The target is isoform 2 of La-related protein 1.

Target sequence, possibly a single domain: MGSSHHHHHHSQELLKDYIKRQIEYYFSVDNLERDFFLRRKMDADGFLPITLIASFHRVQALTTDISLIFAALKDSKVVEIVDEKVRRREEPEKWPLPP

Starting antibody Fv, numbered sequentially along each chain: VH: QVQLQESGPGLVAPSQSLSITCTVSGFPLEFEAINWVRQPPGKGLEWLGMIEFLDITSYNSALKSRLSISKDNSKSQVFLKMNSLHTDDTARYYCARQPSSGALYWGQGTTVTVSS VL: DIVLTQSPASLSASVGETVTITCRASGNLNNKVAWYQQKQGKSPQLLVYYASYLEDGVPSRFSGSGSGTQYSLKINSLQPDDFGSYYCQHDGLKATFGGGTKLEIK

Computed backbone of the complex, before any changes:
Amino acid sequence: MGSSHHHHHHSQELLKDYIKRQIEYYFSVDNLERDFFLRRKMDADGFLPITLIASFHRVQALTTDISLIFAALKDSKVVEIVDEKVRRREEPEKWPLPP
Amino acid sequence: QVQLQESGPGLVAPSQSLSITCTVSGFPLEFEAINWVRQPPGKGLEWLGMIEFLDITSYNSALKSRLSISKDNSKSQVFLKMNSLHTDDTARYYCARQPSSGALYWGQGTTVTVSS
Amino acid sequence: DIVLTQSPASLSASVGETVTITCRASGNLNNKVAWYQQKQGKSPQLLVYYASYLEDGVPSRFSGSGSGTQYSLKINSLQPDDFGSYYCQHDGLKATFGGGTKLEIK
């Protein structure tokens, strides 16, 4: 199976891992310190709508399926999902900026 | 500090290949897209292509047959190659970082002249 | 592929005037529009992103607006440093640029 296509289960798990790591990067301290666009889109509690995140160029390159994004993030130690919104688990209210 | 710096050959003969290196720092190359854009003297901006993660690339349809974009995350470098050069490929070549906003943050560019 | 039509192609104005540059698209851009200033011999510099968000460090006399297929960059009270070229850009899966606007001193 060297150069062959992914096994079904491995391909799905690998894709979810890429989605999770990309979104966790967006909510990383390293990114949030300079990504004022994200911070201006956050509500006061630090949430971004999952539909906004799904519209990001690099997320669209991985998937357009919102349910797959949910599945990818459900075990994240970096972000949490509440009511179809996503925020950083640690100090989420530190990051929002006024629009 | 985010930085992008292009390094290219300056002068290249027609029919030869162009190779330009974009060296980046201050952000993780594996999580942000890098775009290539060129500008012929006195003309507008022309998008050439981009590279994402896992060597996923997109190219300007008119130039796709001559372009190759690759990267080395461990060296923080992105490479543009263009084959079969013509004199109208004379331009300033830029690499640009594309974060979540989709906006481009540009390097200083490097001028390539295609002349015999 | 999205086509951006930028107008005017050139514009003459005096210091202190207000100017507006327009970018029209062949399809809905969903506010994924950026504006750049380019001075002679320099790299393009980001002014506005996501249609209306001002880049940090850009003077507040610059503003972006619009939705759907039509977007604008407005420059209030032109300063000498504002003369140069301006480009709109759509952040699709393939980036697309407008043709540019040369803003010249009258």
């Amino acid at each position: 199976m060297g150069s062959s296509h992914h096994h079904h289960h491995h391909s799905q798990e690998l894709l979810k891992d890429y989605i999770k790591r990309q979104i966790e990067y967006y909510f990383s301290v390293d990114n949030l310190e300079r990504d004022f666009f994200l911070r201006r889109k956050m509500d006061a509690d630090g949430f971004l709508p999952i539909t906004l995140i799904a519209s990001f160029h690099r997320v669209q390159a991985l998937t357009t399926d919102i349910s797959l994004i949910f599945a990818a993030l459900k075990d994240s130690k970096v972000v949490e999902i509440v009511d179809e919104k996503v925020r950083r688990r640690e100090e989420p209210e530190k990051w929002p900026l006024p629009p | 500090q985010v930085q992008l710096q292009e390094s290219g050959p300056g002068l290249v003969a027609p029919s030869q290949s162009l190779s330009i290196t974009c060296t980046v720092s201050g952000f993780p190359l594996e999580f942000e897209a890098i775009n290539w854009v060129r500008q012929p003297p006195g003309k507008g901006l022309e998008w050439l292509g981009m590279i994402e993660f896992l060597d996923i690339t997109s190219y300007n349809s008119a130039l796709k047959s001559r372009l190759s974009i690759s990267k080395d995350n461990s060296k923080s470098q992105v490479f543009l190659k263009m084959n079969s050069l013509h004199t109208d490929d004379t331009a300033r070549y830029y690499c640009a970082r594309q974060p979540s906003s989709g906006a481009l943050y540009w390097g200083q560019g490097t001028t390539v002249t295609v002349s015999s | 592929d999205i086509v951006l039509t930028q107008s005017p192609a050139s514009l003459s104005a005096s210091v202190g005037e207000t100017v507006t540059i327009t970018c029209r698209a062949s399809g809905n851009l969903n506010n994924k529009v950026a504006w750049y200033q380019q001075k002679q011999g320099k790299s393009p510099q980001l002014l506005v992103y996501y249609a209306s968000y001002l880049e940090d460090g850009v003077p507040s006399r610059f503003s972006g607006s619009g939705s759907g297929t039509q977007y604008s960059l407005k420059i209030n009270s032109l300063q000498p440093d504002d003369f140069g070229s301006y480009y709109c850009q759509h952040d699709g899966l393939k980036a697309t640029f407008g043709g540019g606007t040369k803003l010249e001193i009258k």

All structures and binding effects here are computed predictions, not experimental measurements.

What happens with light-chain K32→H + Y53→E? K32 hydrogen-bonds to the backbone of target S55, while Y53 lies against target F37, R40 and K41 and hydrogen-bonds to K41.

Prediction: The pair is expected to reduce affinity greatly, so the starting design remains the reference, the best so far. H32 keeps the backbone bond and E53 forms salt bridges with target R40 and K41, but light-chain L54 loses its backbone bond to R40. Charge pairing may be a poor replacement for aromatic packing, though either substitution could be responsible.

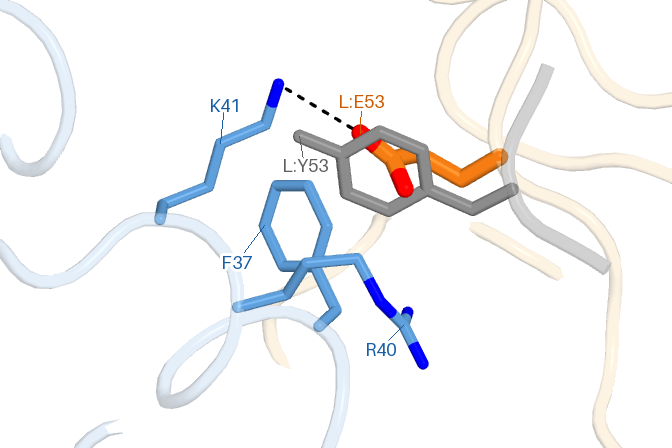
Light-chain Y53→E, with the old side chain gray, the new one orange, and target F37, R40 and K41 blue. In every panel, a dashed line is a polar contact in that particular model; the discussion ignores those that don't recur across predictions.

Does light-chain A95→V matter? This CDR-L3 alanine has no stable contact with the target.

Prediction: It underperforms in silico and is dropped. Valine makes no lasting contact either, so the interface does not explain the result.

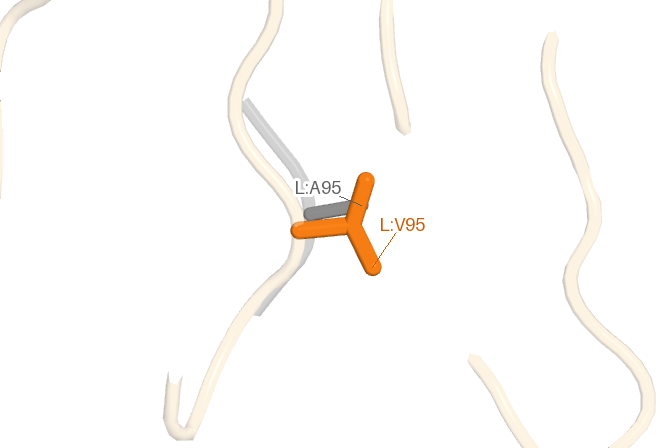
Light-chain A95→V, with no target residue near enough to show.

How does heavy-chain P28→R fare? The proline, in CDR-H1, rests against target Y25.

Prediction: The substitution is predicted to be harmful, and the reference stands. Arginine still meets target Y25 and heavy-chain F53 gains target Y18, but light-chain Y49 loses its hydrogen bond to target R40. A positive charge may be unwelcome near target R34.

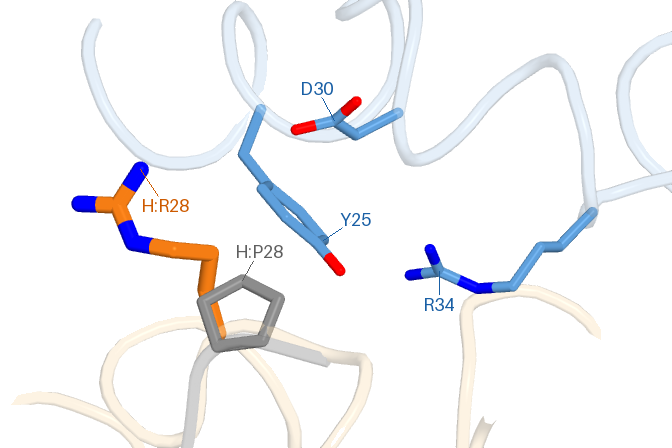
Heavy-chain P28→R beside target Y25, D30 and R34.

What follows from heavy-chain S100→Y + light-chain G92→Y? In CDR-H3, S100 fits against target Y26 and F56 and hydrogen-bonds to D35. In CDR-L3, G92 only grazes target H57.

Prediction: The pair underperforms severely in silico and is discarded. The complex cannot be modelled reliably, so the new contacts are unknown. One or both rings may be too bulky for spaces that held small residues.

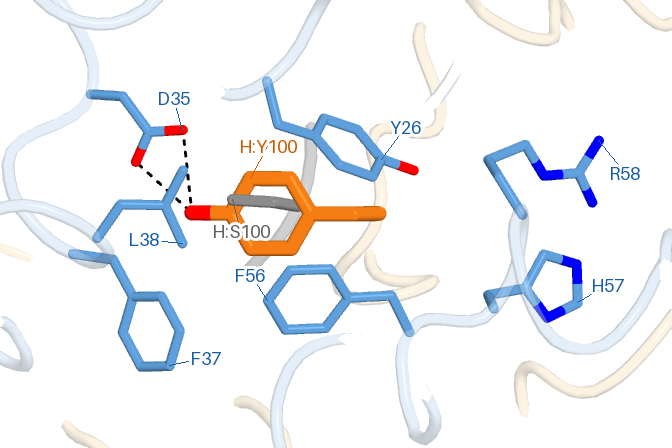
Heavy-chain S100→Y among target residues including Y26, D35 and F56.

What does heavy-chain F53→L do? This CDR-H2 ring contacts target R58, A61 and L62.

Prediction: Leucine is expected to reduce affinity and is not kept. It touches target Y18 and L62 but leaves R58 and A61, apparently a poor exchange.

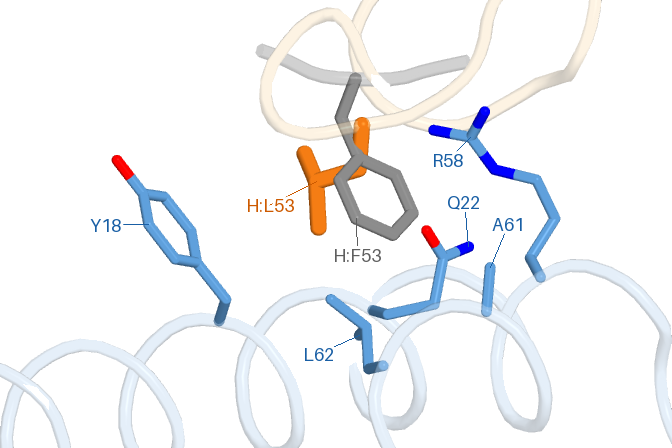
Heavy-chain F53→L near target Y18, R58, A61 and L62.

What about heavy-chain F53→Y + light-chain L54→V? The ring again starts against target R58, A61 and L62, and the leucine's backbone hydrogen-bonds to target R40.

Prediction: Together they are predicted to destabilize the complex, leaving the reference unchanged. The tyrosine settles against target Y18 and L62, and the valine retains only a faint contact with target R40. Either the shifted ring or the lost bond could account for this.

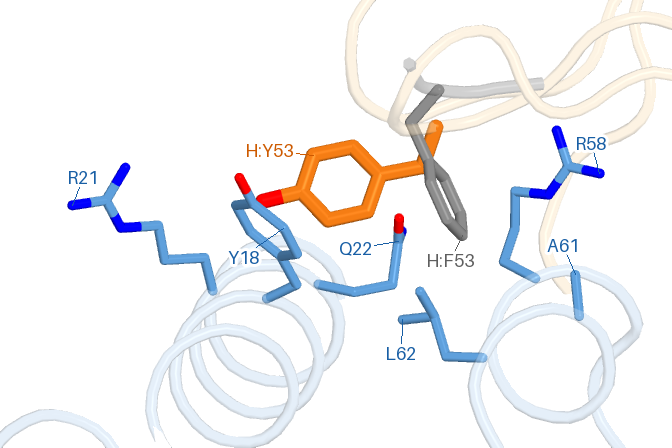
Heavy-chain F53→Y near target Y18, R58, A61 and L62.

How does the complex respond to heavy-chain F53→G + Q98→N? This removes the ring from target R58, A61 and L62 and shortens a CDR-H3 glutamine that just brushes target H57.

Prediction: The pair is expected to enhance affinity and becomes the reference. G53 hardly reaches target R58, but N98 hydrogen-bonds to target H57, and heavy-chain L54 and I56 now meet target L62 and A61, respectively. Glycine may let its neighbours settle closer, although this round cannot separate the substitutions.

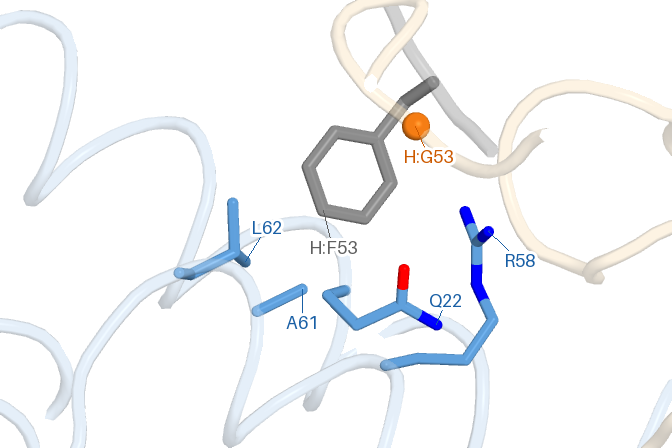
Heavy-chain F53→G with target Q22, R58, A61 and L62.

What if heavy-chain G53→F restores the ring while N98 stays? The glycine has only a marginal contact with target R58.

Prediction: A large loss of affinity is expected, so glycine stays. The ring contacts target Y18, R58 and L62, but heavy-chain I56 loses target A61 and light-chain Y53 loses target F37. This isolates glycine as valuable in this setting, perhaps because the ring disturbs how the loop sits.

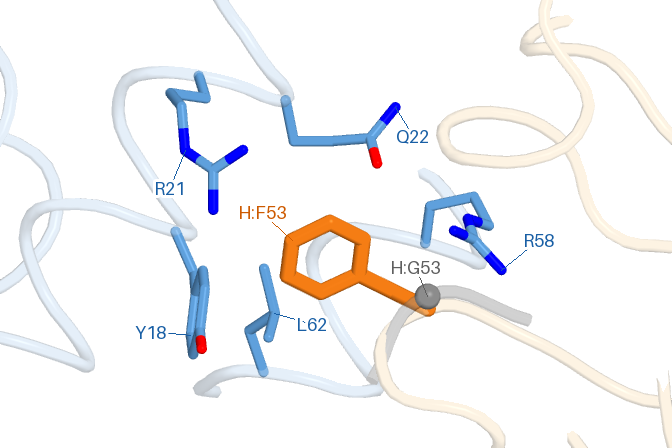
Heavy-chain G53→F near target Y18, R58 and L62.

What comes of heavy-chain I56→M? The CDR-H2 isoleucine leans on target A61.

Prediction: Methionine is predicted to be harmless but offers no clear gain, so the reference keeps isoleucine. The contact with target A61 persists, and heavy-chain E30 and F31 pick up target Y18. Either hydrophobic side chain seems adequate.

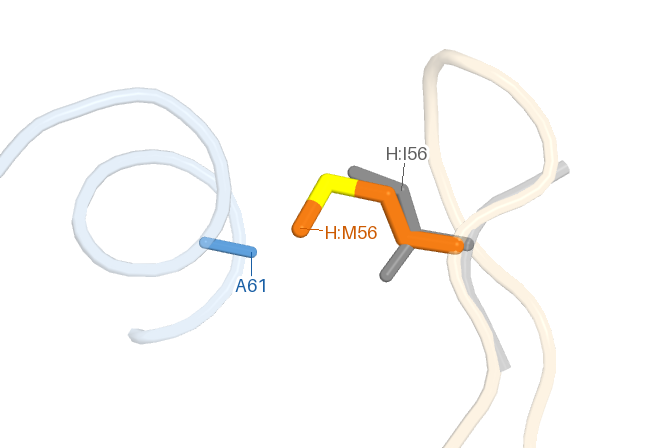
Heavy-chain I56→M beside target A61.

Does heavy-chain P28→D change things? The proline sits against target Y25, as before.

Prediction: It performs about like the reference in silico and is not adopted. Aspartate holds target Y25, and heavy-chain E30 and F31 again reach target Y18. Since arginine fared worse in an earlier background, charge or length may matter more here than the proline ring.

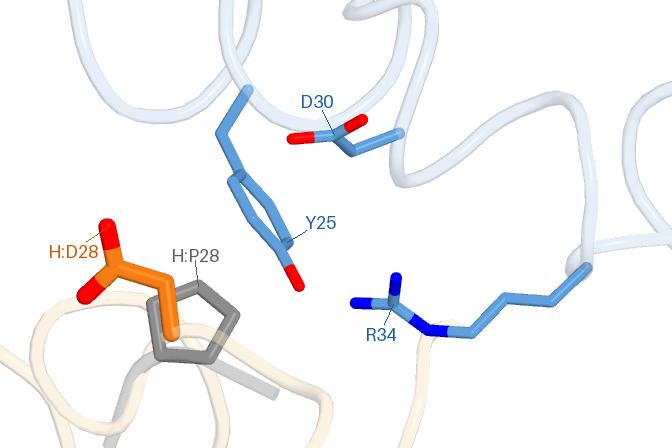
Heavy-chain P28→D beside target Y25, D30 and R34.

What is the effect of heavy-chain R97→D + light-chain Y49→D? R97, in CDR-H3, lies near the likewise positive target R34. The framework residue Y49 touches target F37 and hydrogen-bonds to R40.

Prediction: The pair is predicted to destabilize the complex strongly and is set aside. D97 forms a salt bridge with target R34, while D49 still touches target F37 but loses the bond to R40. Giving up the tyrosine may outweigh the improved charge pairing, or R97 may support its own loop.

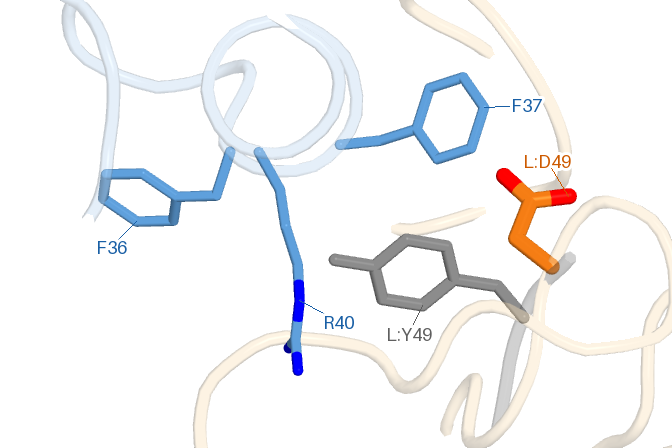
Light-chain Y49→D with target F36, F37 and R40.

Where does heavy-chain E52→M lead? This CDR-H2 glutamate lies along target R58 and forms a salt bridge with it.

Prediction: Methionine outperforms glutamate in silico and joins the reference. It packs against target R58 and A61. Heavy-chain E30 and F31 gain target Y18, though F31 loses its backbone bond to target R58. Nonpolar contact with the alanine and the arginine's carbon chain seems worth more here than the salt bridge.

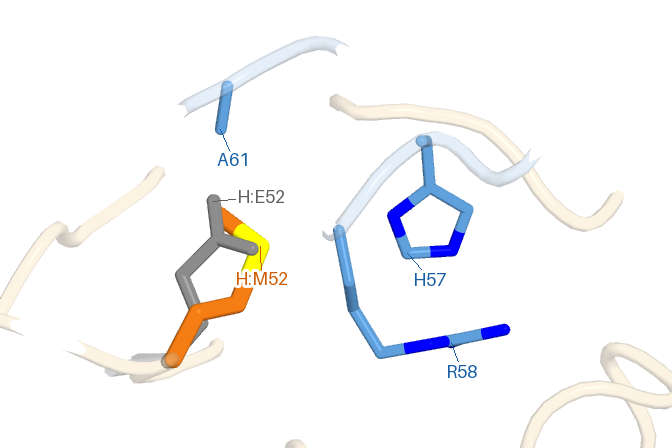
Heavy-chain E52→M with target H57, R58 and A61.

How about heavy-chain S101→K? The small CDR-H3 serine touches target F37.

Prediction: Lysine is predicted to be harmful, so serine remains. The contact with target F37 survives, leaving no obvious explanation, although a long cation may suit this basic, aromatic patch poorly.

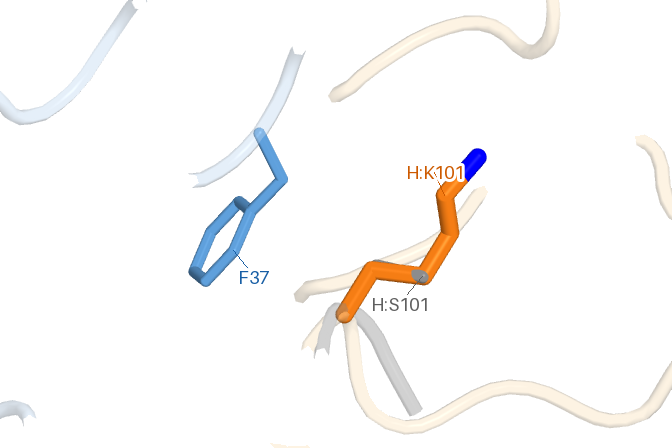
Heavy-chain S101→K beside target F37.

What does heavy-chain G53→F do with M52 next door? The glycine now just skims target Y18.

Prediction: This time the ring is predicted to stabilize the complex, and it enters the reference. It lies against target Y18 and R21 instead of reaching R58 and L62. Heavy-chain E32 gains a salt bridge to target R58 and light-chain D56 gains one to target R40, while heavy-chain E30 and F31 release target Y18. Only E52→M distinguishes this round from the earlier G53→F, so methionine probably steers the ring to a more suitable spot.

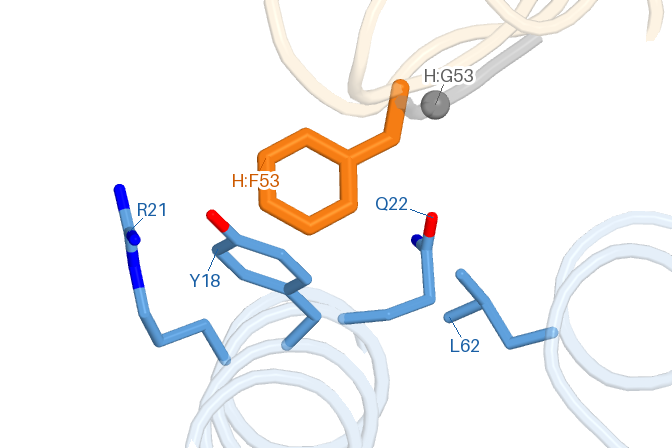
Heavy-chain G53→F with target Y18, R21, Q22 and L62.

What results from light-chain K32→L + Y50→G? K32, in CDR-L1, touches target S55 and hydrogen-bonds to its backbone. Y50, in CDR-L2, covers target F37 and K41.

Prediction: The substitutions are expected to reduce affinity sharply, and the reference holds. Neither new residue keeps a stable target contact, and heavy-chain contacts around target H57 and R58 rearrange. The lost light-chain contacts are the likely cause, in unknown proportions.

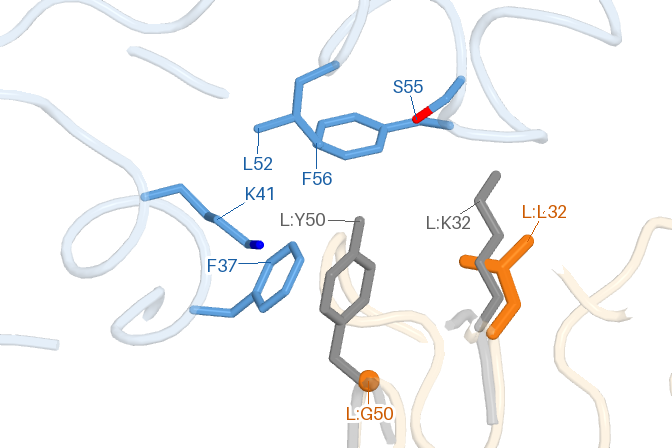
Light-chain K32→L + Y50→G near target F37, K41 and S55.

The best design overall carries heavy-chain E52→M + Q98→N, with heavy-chain position 53 back at phenylalanine. It far outperforms the start in silico, and its interface is modelled with confidence.

Final sequence: VH: QVQLQESGPGLVAPSQSLSITCTVSGFPLEFEAINWVRQPPGKGLEWLGMIMFLDITSYNSALKSRLSISKDNSKSQVFLKMNSLHTDDTARYYCARNPSSGALYWGQGTTVTVSS VL: DIVLTQSPASLSASVGETVTITCRASGNLNNKVAWYQQKQGKSPQLLVYYASYLEDGVPSRFSGSGSGTQYSLKINSLQPDDFGSYYCQHDGLKATFGGGTKLEIK

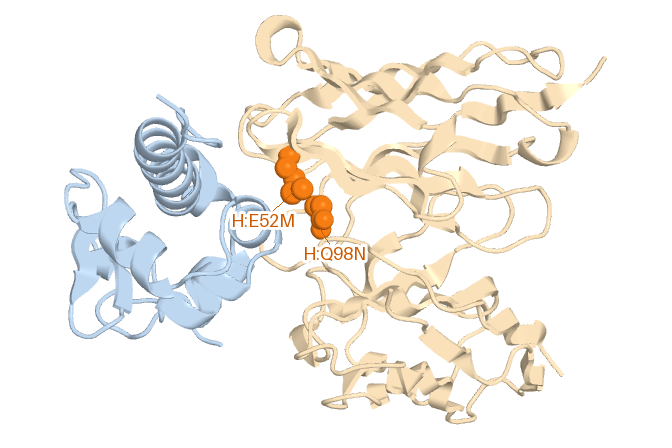
The final complex, with the target pale blue, the binder pale orange and side chains that differ from the start as orange spheres.

Around target H57, R58 and A61, the predictions favor hydrophobic side chains: methionine at heavy-chain 52 and isoleucine or methionine at 56. The short amide of heavy-chain N98 adds a hydrogen bond to target H57. Heavy-chain 53 depends on its neighbour: with N98 present, glycine is preferred beside E52 and phenylalanine beside M52. Heavy-chain F31 and E32, never varied, supply a ring against target R21, Q22 and Y25 and an acid for target R34 and R58.

Along target F37, R40 and K41, the predictions favor keeping light-chain tyrosines 49, 50 and 53. They also favor light-chain K32 bonding to target S55 and a small, polar heavy-chain S100 at target D35, though all these positions were changed only in pairs. They disfavor long positive side chains at heavy-chain 28 and 101, valine at light-chain 95, adding large rings at heavy-chain 100 and light-chain 92 together, and trading interface tyrosines for acids, even when new salt bridges appear.